# Editing a nanobody against a sigma 54 modulation protein

How can a binder grip a surface where charged and greasy side chains sit side by side? This site on the sigma 54 modulation protein / S30EA ribosomal protein from Planctomycetota, formed mostly by strands, mixed arginines and glutamates with hydrophobic residues. Covering nonpolar groups tends to help binding, but burying a charge without a partner is costly. All structures and binding outcomes here were computed, and none was measured.

Target sequence: MAISVHARGIRMTESLKSWVETKLESAVSRLGHRGQSVRVLLFDENGPNRGGEDKACRVVVRMARNETLVVEDKDVHIHALVDRVCDRIALAIDRRAERRRAHR

Starting nanobody: QVQLVESGGGLVQPRGSLRLSCAASGFIEDIFGVSWYRQAPGKEREMVSTIRIVSDSTNYSDSVKGRFTISRDNAKNTVYLHMNSLKPEDTAVYYCNAYSFDDDPWGQGTQVTVSS

Here is the predicted structure of the unmutated complex.
């Protein structure tokens, strides 16, 4: 499963990128072969005219049968943001697995 | 890739109202925000309004504040510009522009004409 991290309007260091990749790998690990790709998008939410720099994170998980899971959030602190998004992704994956078992 | 198609332009009387639509297709998950711009004959293109997809945060140029409203309908992948209290100086070609990950695509534009 390919994980890619992209930034627009936010400074992305190699260490931040590696840290994000590691967090996402752990968060999506339960998908196994059902996951096709994970795109992590980090971007400036407030634009240039605002005080305080809110950052946003959108994670797009593409799965088999054209299923897509999207989670997004914002925070002024990039590490707290990514941690929270990763928790939400893991939870969403678990809920999806529960629904699939309930329909079988 | 993201593609945008505007619609809803036309001729309208002063103090009238009009709703423009910007329909998105393609890799719509890559869109972070959508802006409306306009260009009147002989003038530079100017920003009118912007909406951010994550927060639904909106911004407006001073010339349209209080008269125009930007909104979106996620089920239709469409962003709207609701224009009220229209004036002759609002006459322009209106373009939508996506702030997306790999590029910032533009629509072809839709003409708005407010009679004087």
């Amino acid at each position: 499963m390919a994980i890619s991290v992209h930034a627009r309007g936010i400074r992305m260091t190699e260490s931040l990128k590696s840290w994000v990749e590691t967090k996402l790998e752990s968060a999506v690990s339960r998908l196994g072969h059902r996951g096709q790709s994970v795109r992590v998008l980090l971007f400036d939410e407030n634009g240039p005219n605002r005080g305080g720099e809110d950052k946003a994170c959108r994670v797009v998980v593409r799965m088999a049968r054209n299923e897509t899971l999207v989670v997004e959030d914002k925070d002024v602190h990039i590490h707290a943001l990514v941690d929270r998004v990763c928790d939400r992704i893991a939870l969403a994956i678990d809920r999806r697995a529960e629904r699939r078992r309930a329909h079988r | 890739q993201v593609q945008l198609v505007e619609s809803g332009g036309g001729l309208v009387q002063p103090r009238g109202s009009l709703r423009l639509s910007c329909a998105a297709s393609g890799f719509i998950e890559d869109i972070f925000g959508v802006s409306w711009y306009r260009q009147a004959p002989g003038k530079e293109r100017e920003m009118v309004s912007t909406i951010r997809i994550v927060s639904d945060s909106t911004n407006y140029s001073d010339s349209v504040k209080g008269r125009f409203t930007i909104s979106r309908d996620n089920a239709k992948n469409t962003v709207y510009l609701h224009m009220n209290s229209l004036k002759p100086e609002d006459t322009a070609v209106y373009y939508c522009n996506a702030y997306s990950f790999d590029d910032d695509p533009w629509g072809q534009g839709t003409q708005v004409t407010v009679s004087s």

Numbering runs sequentially along each chain, without an antibody scheme. Every edit was made to the nanobody, and each trial was compared with the parent sequence, the best design up to that point.

Initially, the nanobody's CDR1 loop met the target's Arg39, Leu41, Phe43, Arg58 and Arg62. CDR2 reached Phe43, Glu45, Ala56 and Glu72, while CDR3 lay against His6, Arg8 and Leu41.

## Trial 1: I31W

I31W in CDR1 scored below the parent sequence and was dropped. Ile31 had hydrogen-bonded through its backbone to the target's Arg58, whereas the variant could not be placed confidently. Tryptophan has the same backbone groups, so its bulk may have disturbed the loop.

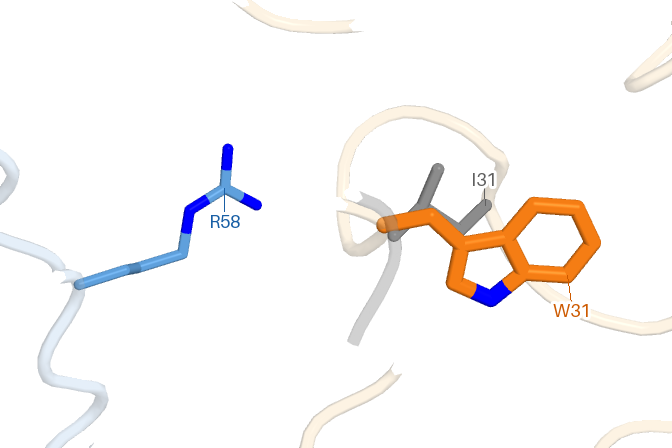
I31W near Arg58, with the old side chain gray, the new one orange and target residues blue. The close-ups each come from a single predicted structure, whose polar contacts are dashed; the discussion ignores those that don't recur across predictions.

## Trial 2: D30G+S55K+F101R

Predicted affinity decreased with D30G+S55K+F101R, which was discarded. Asp30 had formed a salt bridge with the target's Arg39, Ser55 had hydrogen-bonded to Glu45, and Phe101 had rested on His6 and Leu41. No reliable pose emerged. Added positive charge could be unwelcome among arginines, but no single edit could be blamed.

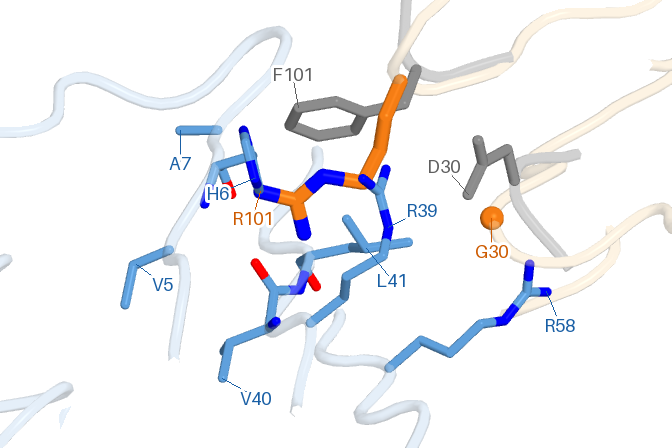
F101R and D30G, laid onto the earlier design's pose, near target His6, Arg39, Leu41 and Arg58.

## Trial 3: R52L

R52L in CDR2 gave a poorer predicted binder and was not kept. Arg52 had only grazed the target's Asp44 and Glu45, yet leucine left the binding mode uncertain. Charges attract without close contact, so a positive group may have mattered beside these acids.

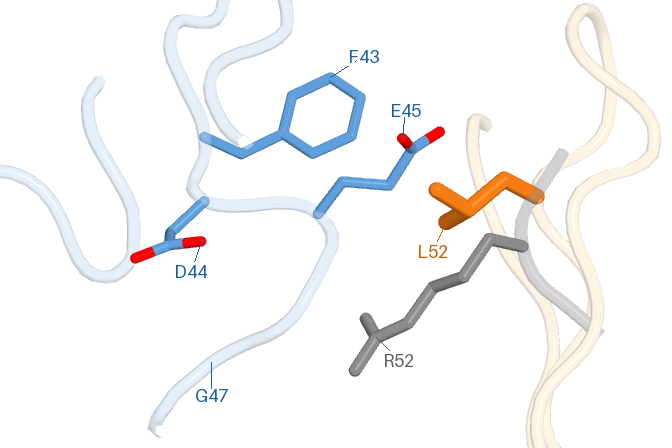
R52L near target Phe43, Asp44 and Glu45.

## Trial 4: F32V

With F32V in CDR1, predicted affinity increased greatly, and the edit was carried forward. Valine touched the target's Leu41 and Phe43, as phenylalanine had. Elsewhere, Glu29 gained contact with the target's Val70, Phe101 with Arg58, and Asp102 hydrogen-bonded to His6, although Ile31 lost its bond to Arg58. The smaller hydrophobic group probably let neighboring residues settle more favorably.

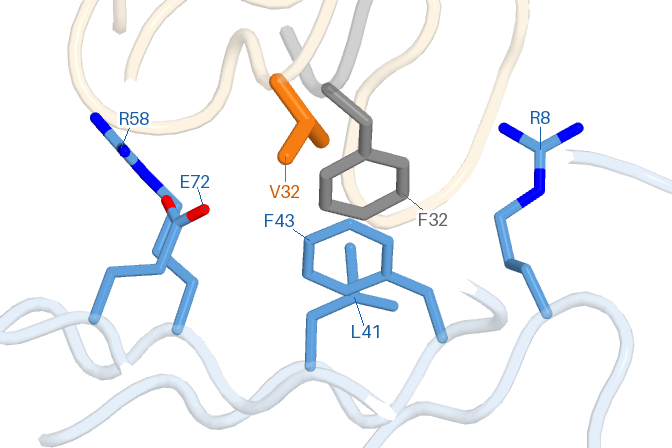
F32V near target Leu41, Phe43 and Arg58.

## Trial 5: D30E

D30E in CDR1 scored above the parent sequence and was adopted. Glutamate preserved the salt bridge to the target's Arg39 and also lay against that side chain. Its extra methylene plausibly supplied reach and packing surface, outweighing the loss of Asp102's hydrogen bond to the target's His6.

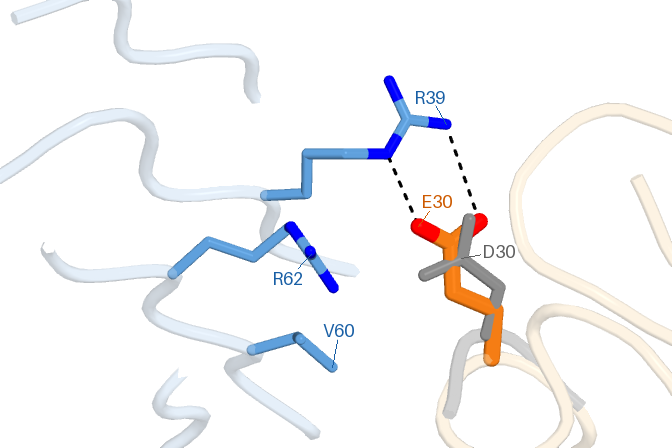
D30E near target Arg39, Val60 and Arg62.

## Trial 6: I31F

I31F was a much poorer predicted binder and was rejected. Ile31 now scarcely reached the target's Arg58, and phenylalanine yielded no trustworthy pose. So faint a contact did not explain the loss. As with tryptophan, an aromatic ring may have upset the shape of CDR1.

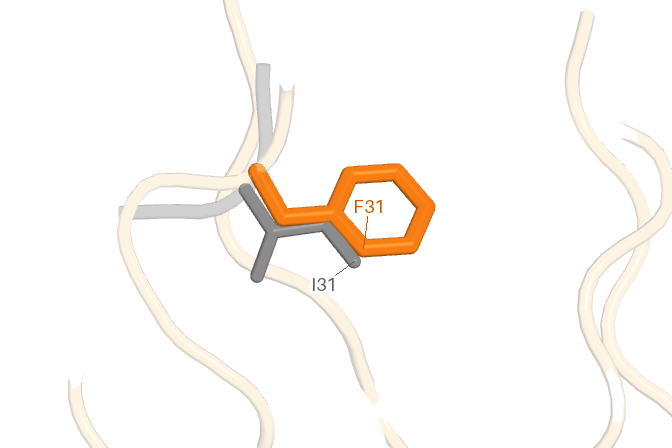
I31F, with no target residue close enough to be drawn.

## Trial 7: D102I

Predicted affinity held about steady with D102I in CDR3, so the parent sequence stayed. Isoleucine retained aspartate's contact with the target's His6 but gave up the salt bridge to Arg39. That bridge appeared dispensable, perhaps because the nanobody's Glu30 also paired with Arg39.

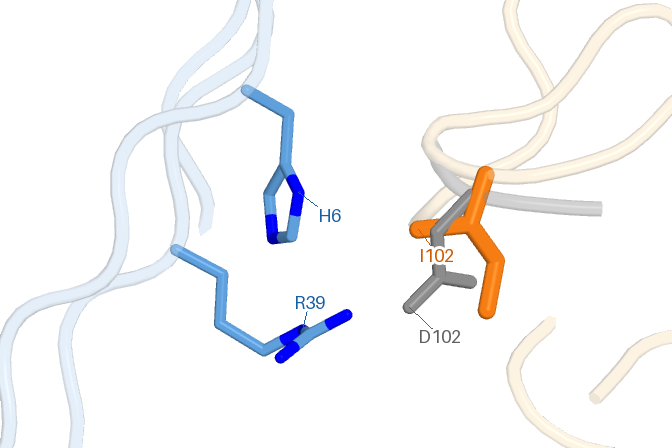
D102I near target His6 and Arg39.

## Trial 8: D103E

D103E in CDR3 scored about level with the parent sequence and was not adopted. Both acids merely brushed the target's Arg8, so the extra length found no new partner.

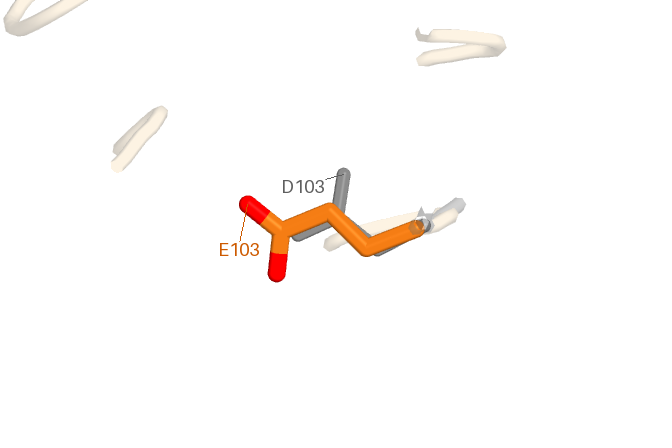
D103E, with no target residue near enough to be shown.

## Trial 9: F101Q

F101Q in CDR3 scored far below the parent sequence and was dropped. Phe101 had covered the target's Arg39, Val40, Leu41, Arg58 and Val60, while glutamine gave no dependable placement. Arginine stems and aliphatic residues offer a largely nonpolar bed, which likely suited a flat ring better than a flexible polar amide.

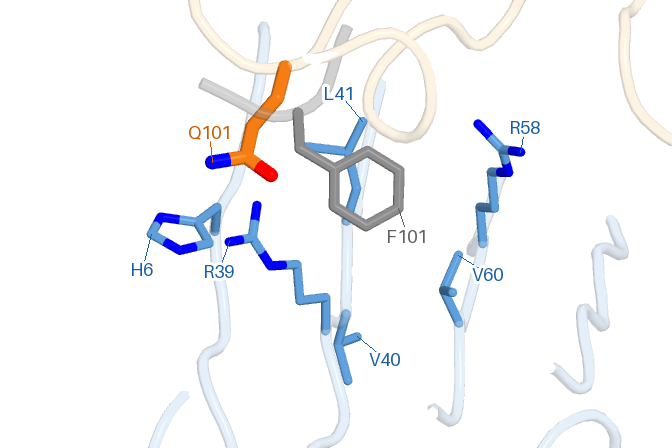
F101Q near target Arg39, Val40, Leu41, Arg58 and Val60.

## Trial 10: V54A

V54A in CDR2 made a better predicted binder and joined the parent sequence. Valine had touched the target's Phe43 and Glu72, and alanine kept only Glu72. Asp102 regained its hydrogen bond to the target's His6, while Val32 lost contact with Leu41. Removing a branch next to the backbone may have eased the fit, although the contacts alone did not settle this.

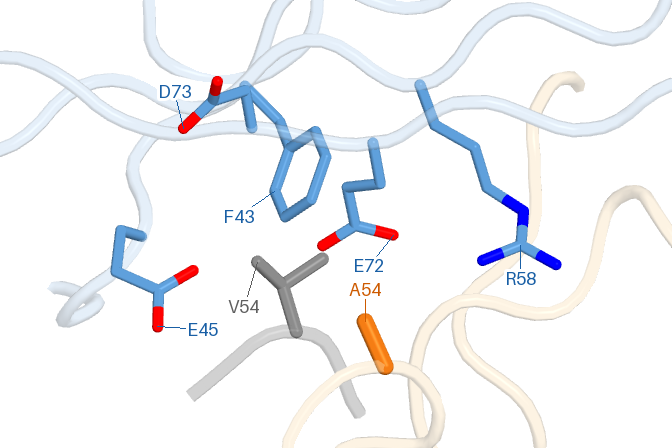
V54A near target Phe43, Glu45 and Glu72.

## Trial 11: A54Q

A54Q left predicted affinity essentially unchanged, and alanine stayed. Glutamine likewise leaned on the target's Glu72, while the nanobody's Phe27 gained contact with Arg62. Since a longer residue was tolerated, valine's drawback was more plausibly its branching than its size.

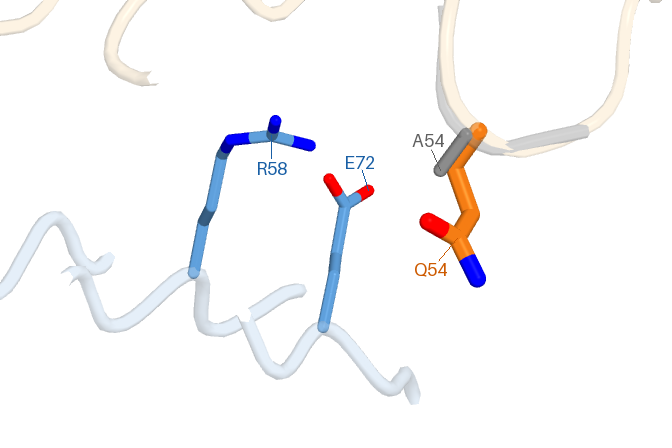
A54Q near target Arg58 and Glu72.

## Trial 12: S57K+Y99K+F101L

Predicted affinity decreased sharply with S57K+Y99K+F101L, and the set was discarded. Ser57 in CDR2 had made no lasting contact. In CDR3, Tyr99 had rested on the target's Arg8 and Phe43, and Phe101 on Arg39, Val40, Leu41 and Arg58. The variant lacked a credible pose, possibly because it shed both rings and added positive charge, but these effects were not separated.

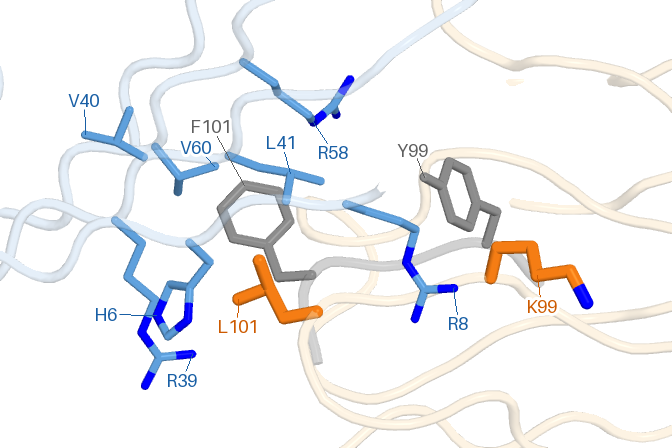
F101L and Y99K near target Arg8, Arg39, Leu41 and Arg58.

## Trial 13: F101L+D102E+D103S

F101L+D102E+D103S in CDR3 also scored far below the parent sequence and was rejected. Leu101 kept the target's Arg39, Val40 and Leu41 but missed Arg58. Glu102 preserved the bonds to His6 and Arg39 and added packing against both, while Ser103 lost the backbone hydrogen bond that Asp103 had by then formed with Arg8. The nanobody's Phe27 picked up Arg62. Losing the ring was a plausible cause, though it was not isolated.

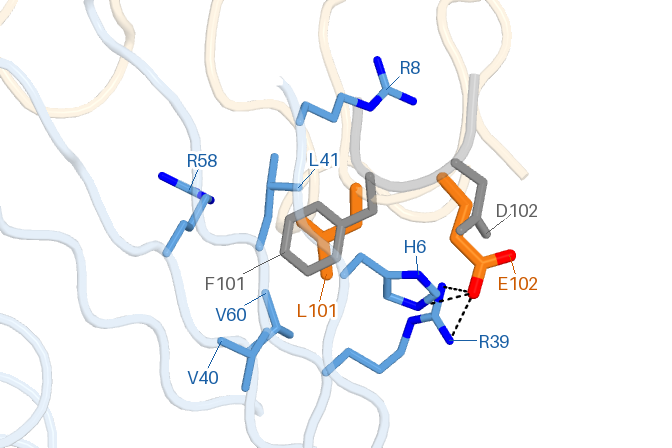
F101L and D102E near target His6, Arg39, Leu41 and Arg58.

## Trial 14: F101Y

F101Y gave a poorer predicted binder, so phenylalanine remained. Tyrosine kept the ring's contacts, reached the target's His6 and hydrogen-bonded to the backbone of Arg58, while Val32 lost contact with Arg58. Accommodating a polar hydroxyl may have cost more than the new bond returned.

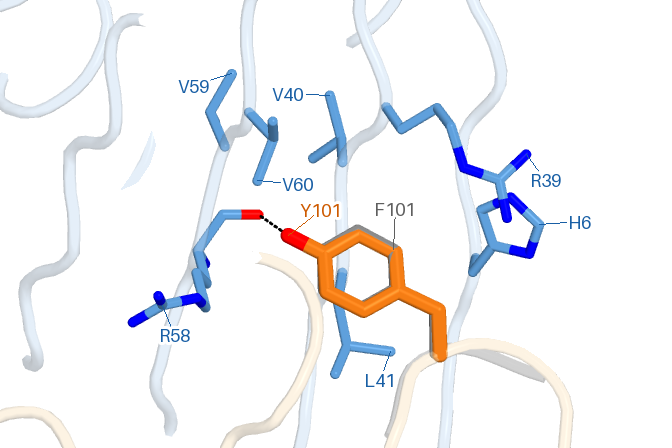
F101Y near target His6, Arg39, Leu41 and Arg58.

## Trial 15: G33R+I53A+D103G

Predicted affinity increased with G33R+I53A+D103G, and all three edits were carried forward. Positions 33 in CDR1 and 53 in CDR2 had lacked steady contacts, but Arg33 now skimmed the target's Glu45 and Ala53 its Arg58. Gly103 kept the backbone hydrogen bond to Arg8, which requires no side chain, and Val32 lost contact with Arg58. These small shifts neither explained the gain nor singled out an edit.

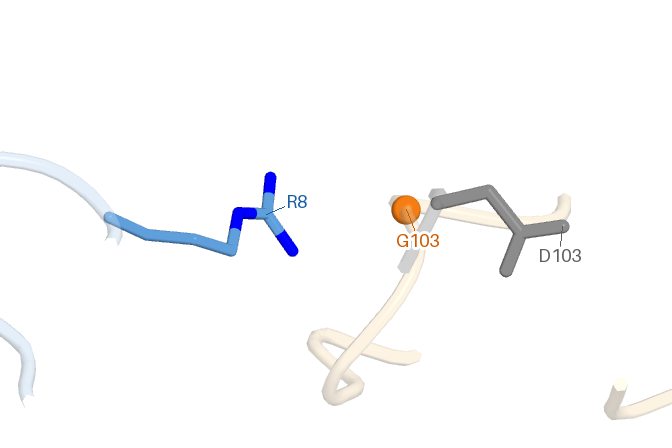
D103G near target Arg8.

## Trial 16: Y99F

Y99F in CDR3 was neither a better nor a poorer predicted binder, and tyrosine stayed. Both rings lay against the target's Arg8 and Phe43, suggesting that the hydroxyl contributed little. Elsewhere, Glu29 lost contact with the target's Thr68.

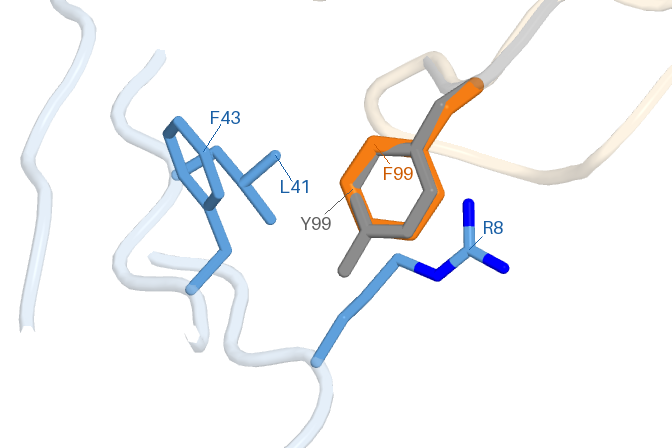
Y99F near target Arg8, Leu41 and Phe43.

## Trial 17: R52K

R52K scored roughly the same as the parent sequence and was not taken up. Arg52 by now formed a salt bridge with the target's Glu45, which lysine maintained while adding some packing. Together with the earlier leucine result, this suggested that positive charge mattered more than which residue carried it.

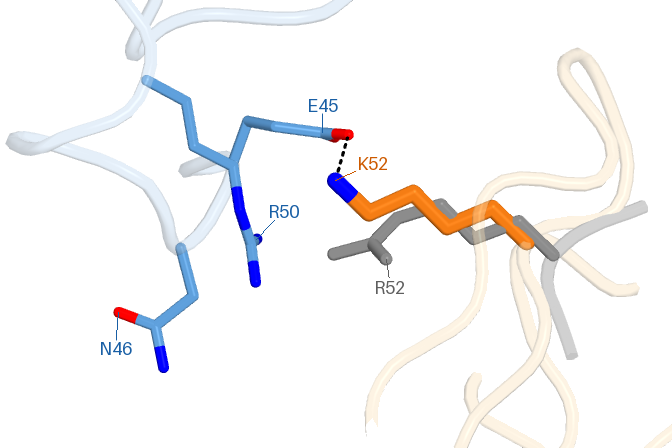
R52K near target Glu45, Asn46 and Arg50.

## Trial 18: R52K+Y99W+D102Q

Predicted affinity barely moved with R52K+Y99W+D102Q, so the parent sequence stood. Lys52 again paired with the target's Glu45, and Trp99 added Leu41 to the contacts with Arg8 and Phe43. Gln102 traded the Arg39 salt bridge for a hydrogen bond, and the His6 hydrogen bond for packing. Each edit may have been neutral, or their effects may have cancelled.

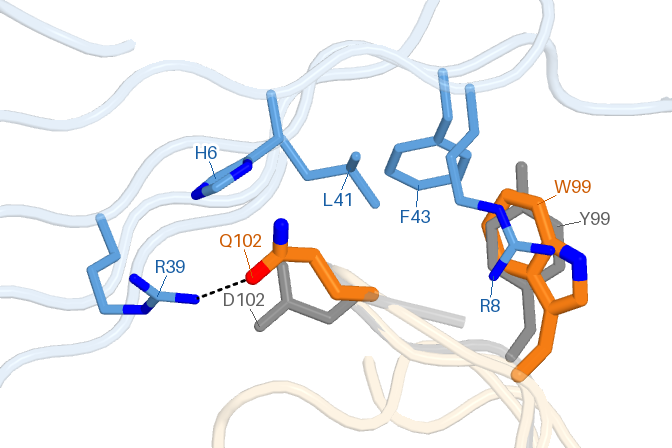
Y99W and D102Q near target His6, Arg8, Arg39, Leu41 and Phe43.

## The final design

The best design came from trial 15 and carried D30E+F32V+G33R+I53A+V54A+D103G. It scored far above the starting nanobody, with a confidently predicted interface.

Final sequence: QVQLVESGGGLVQPRGSLRLSCAASGFIEEIVRVSWYRQAPGKEREMVSTIRAASDSTNYSDSVKGRFTISRDNAKNTVYLHMNSLKPEDTAVYYCNAYSFDGDPWGQGTQVTVSS

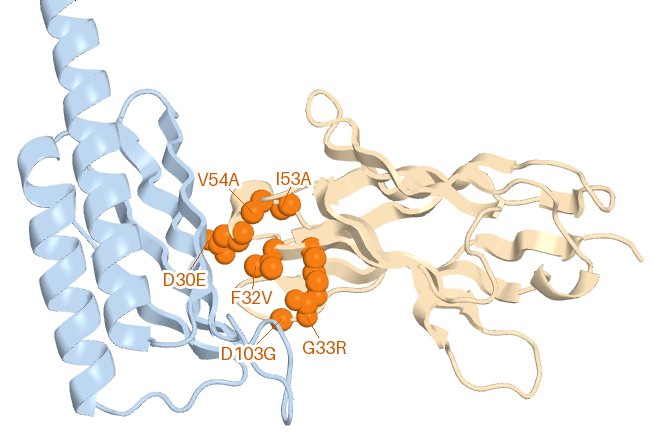
The whole final complex, with the target pale blue, the binder pale orange and side chains differing from the start as orange spheres.

## What this target wants from a binder

The predictions favored nonpolar contacts bordered by complementary charges. Phenylalanine at nanobody position 101, over the target's Arg39, Val40, Leu41 and Arg58, outscored every variant that replaced it. Position 32 did far better with a compact valine against Phe43, and aromatic rings at 99 served similarly against Arg8 and Phe43.

Among the charges, the predictions favored glutamate at 30, which finally bridged the target's Arg39 and Arg62, and arginine or lysine at 52, facing Glu45. The nanobody's Glu29 paired with the target's Arg62 and its Asp104 with Arg8, while the backbones of 100 and 103 also bonded to Arg8. Positions 29, 100 and 104 were never edited, so their importance remained untested. Alanine or glutamine suited 54, beside Glu72, and the side chains at 102 and 103 appeared fairly forgiving.

The predictions argued against aromatics at 31 and 32, leucine at 52, valine at 54, and polar groups at 101, even one that added a hydrogen bond.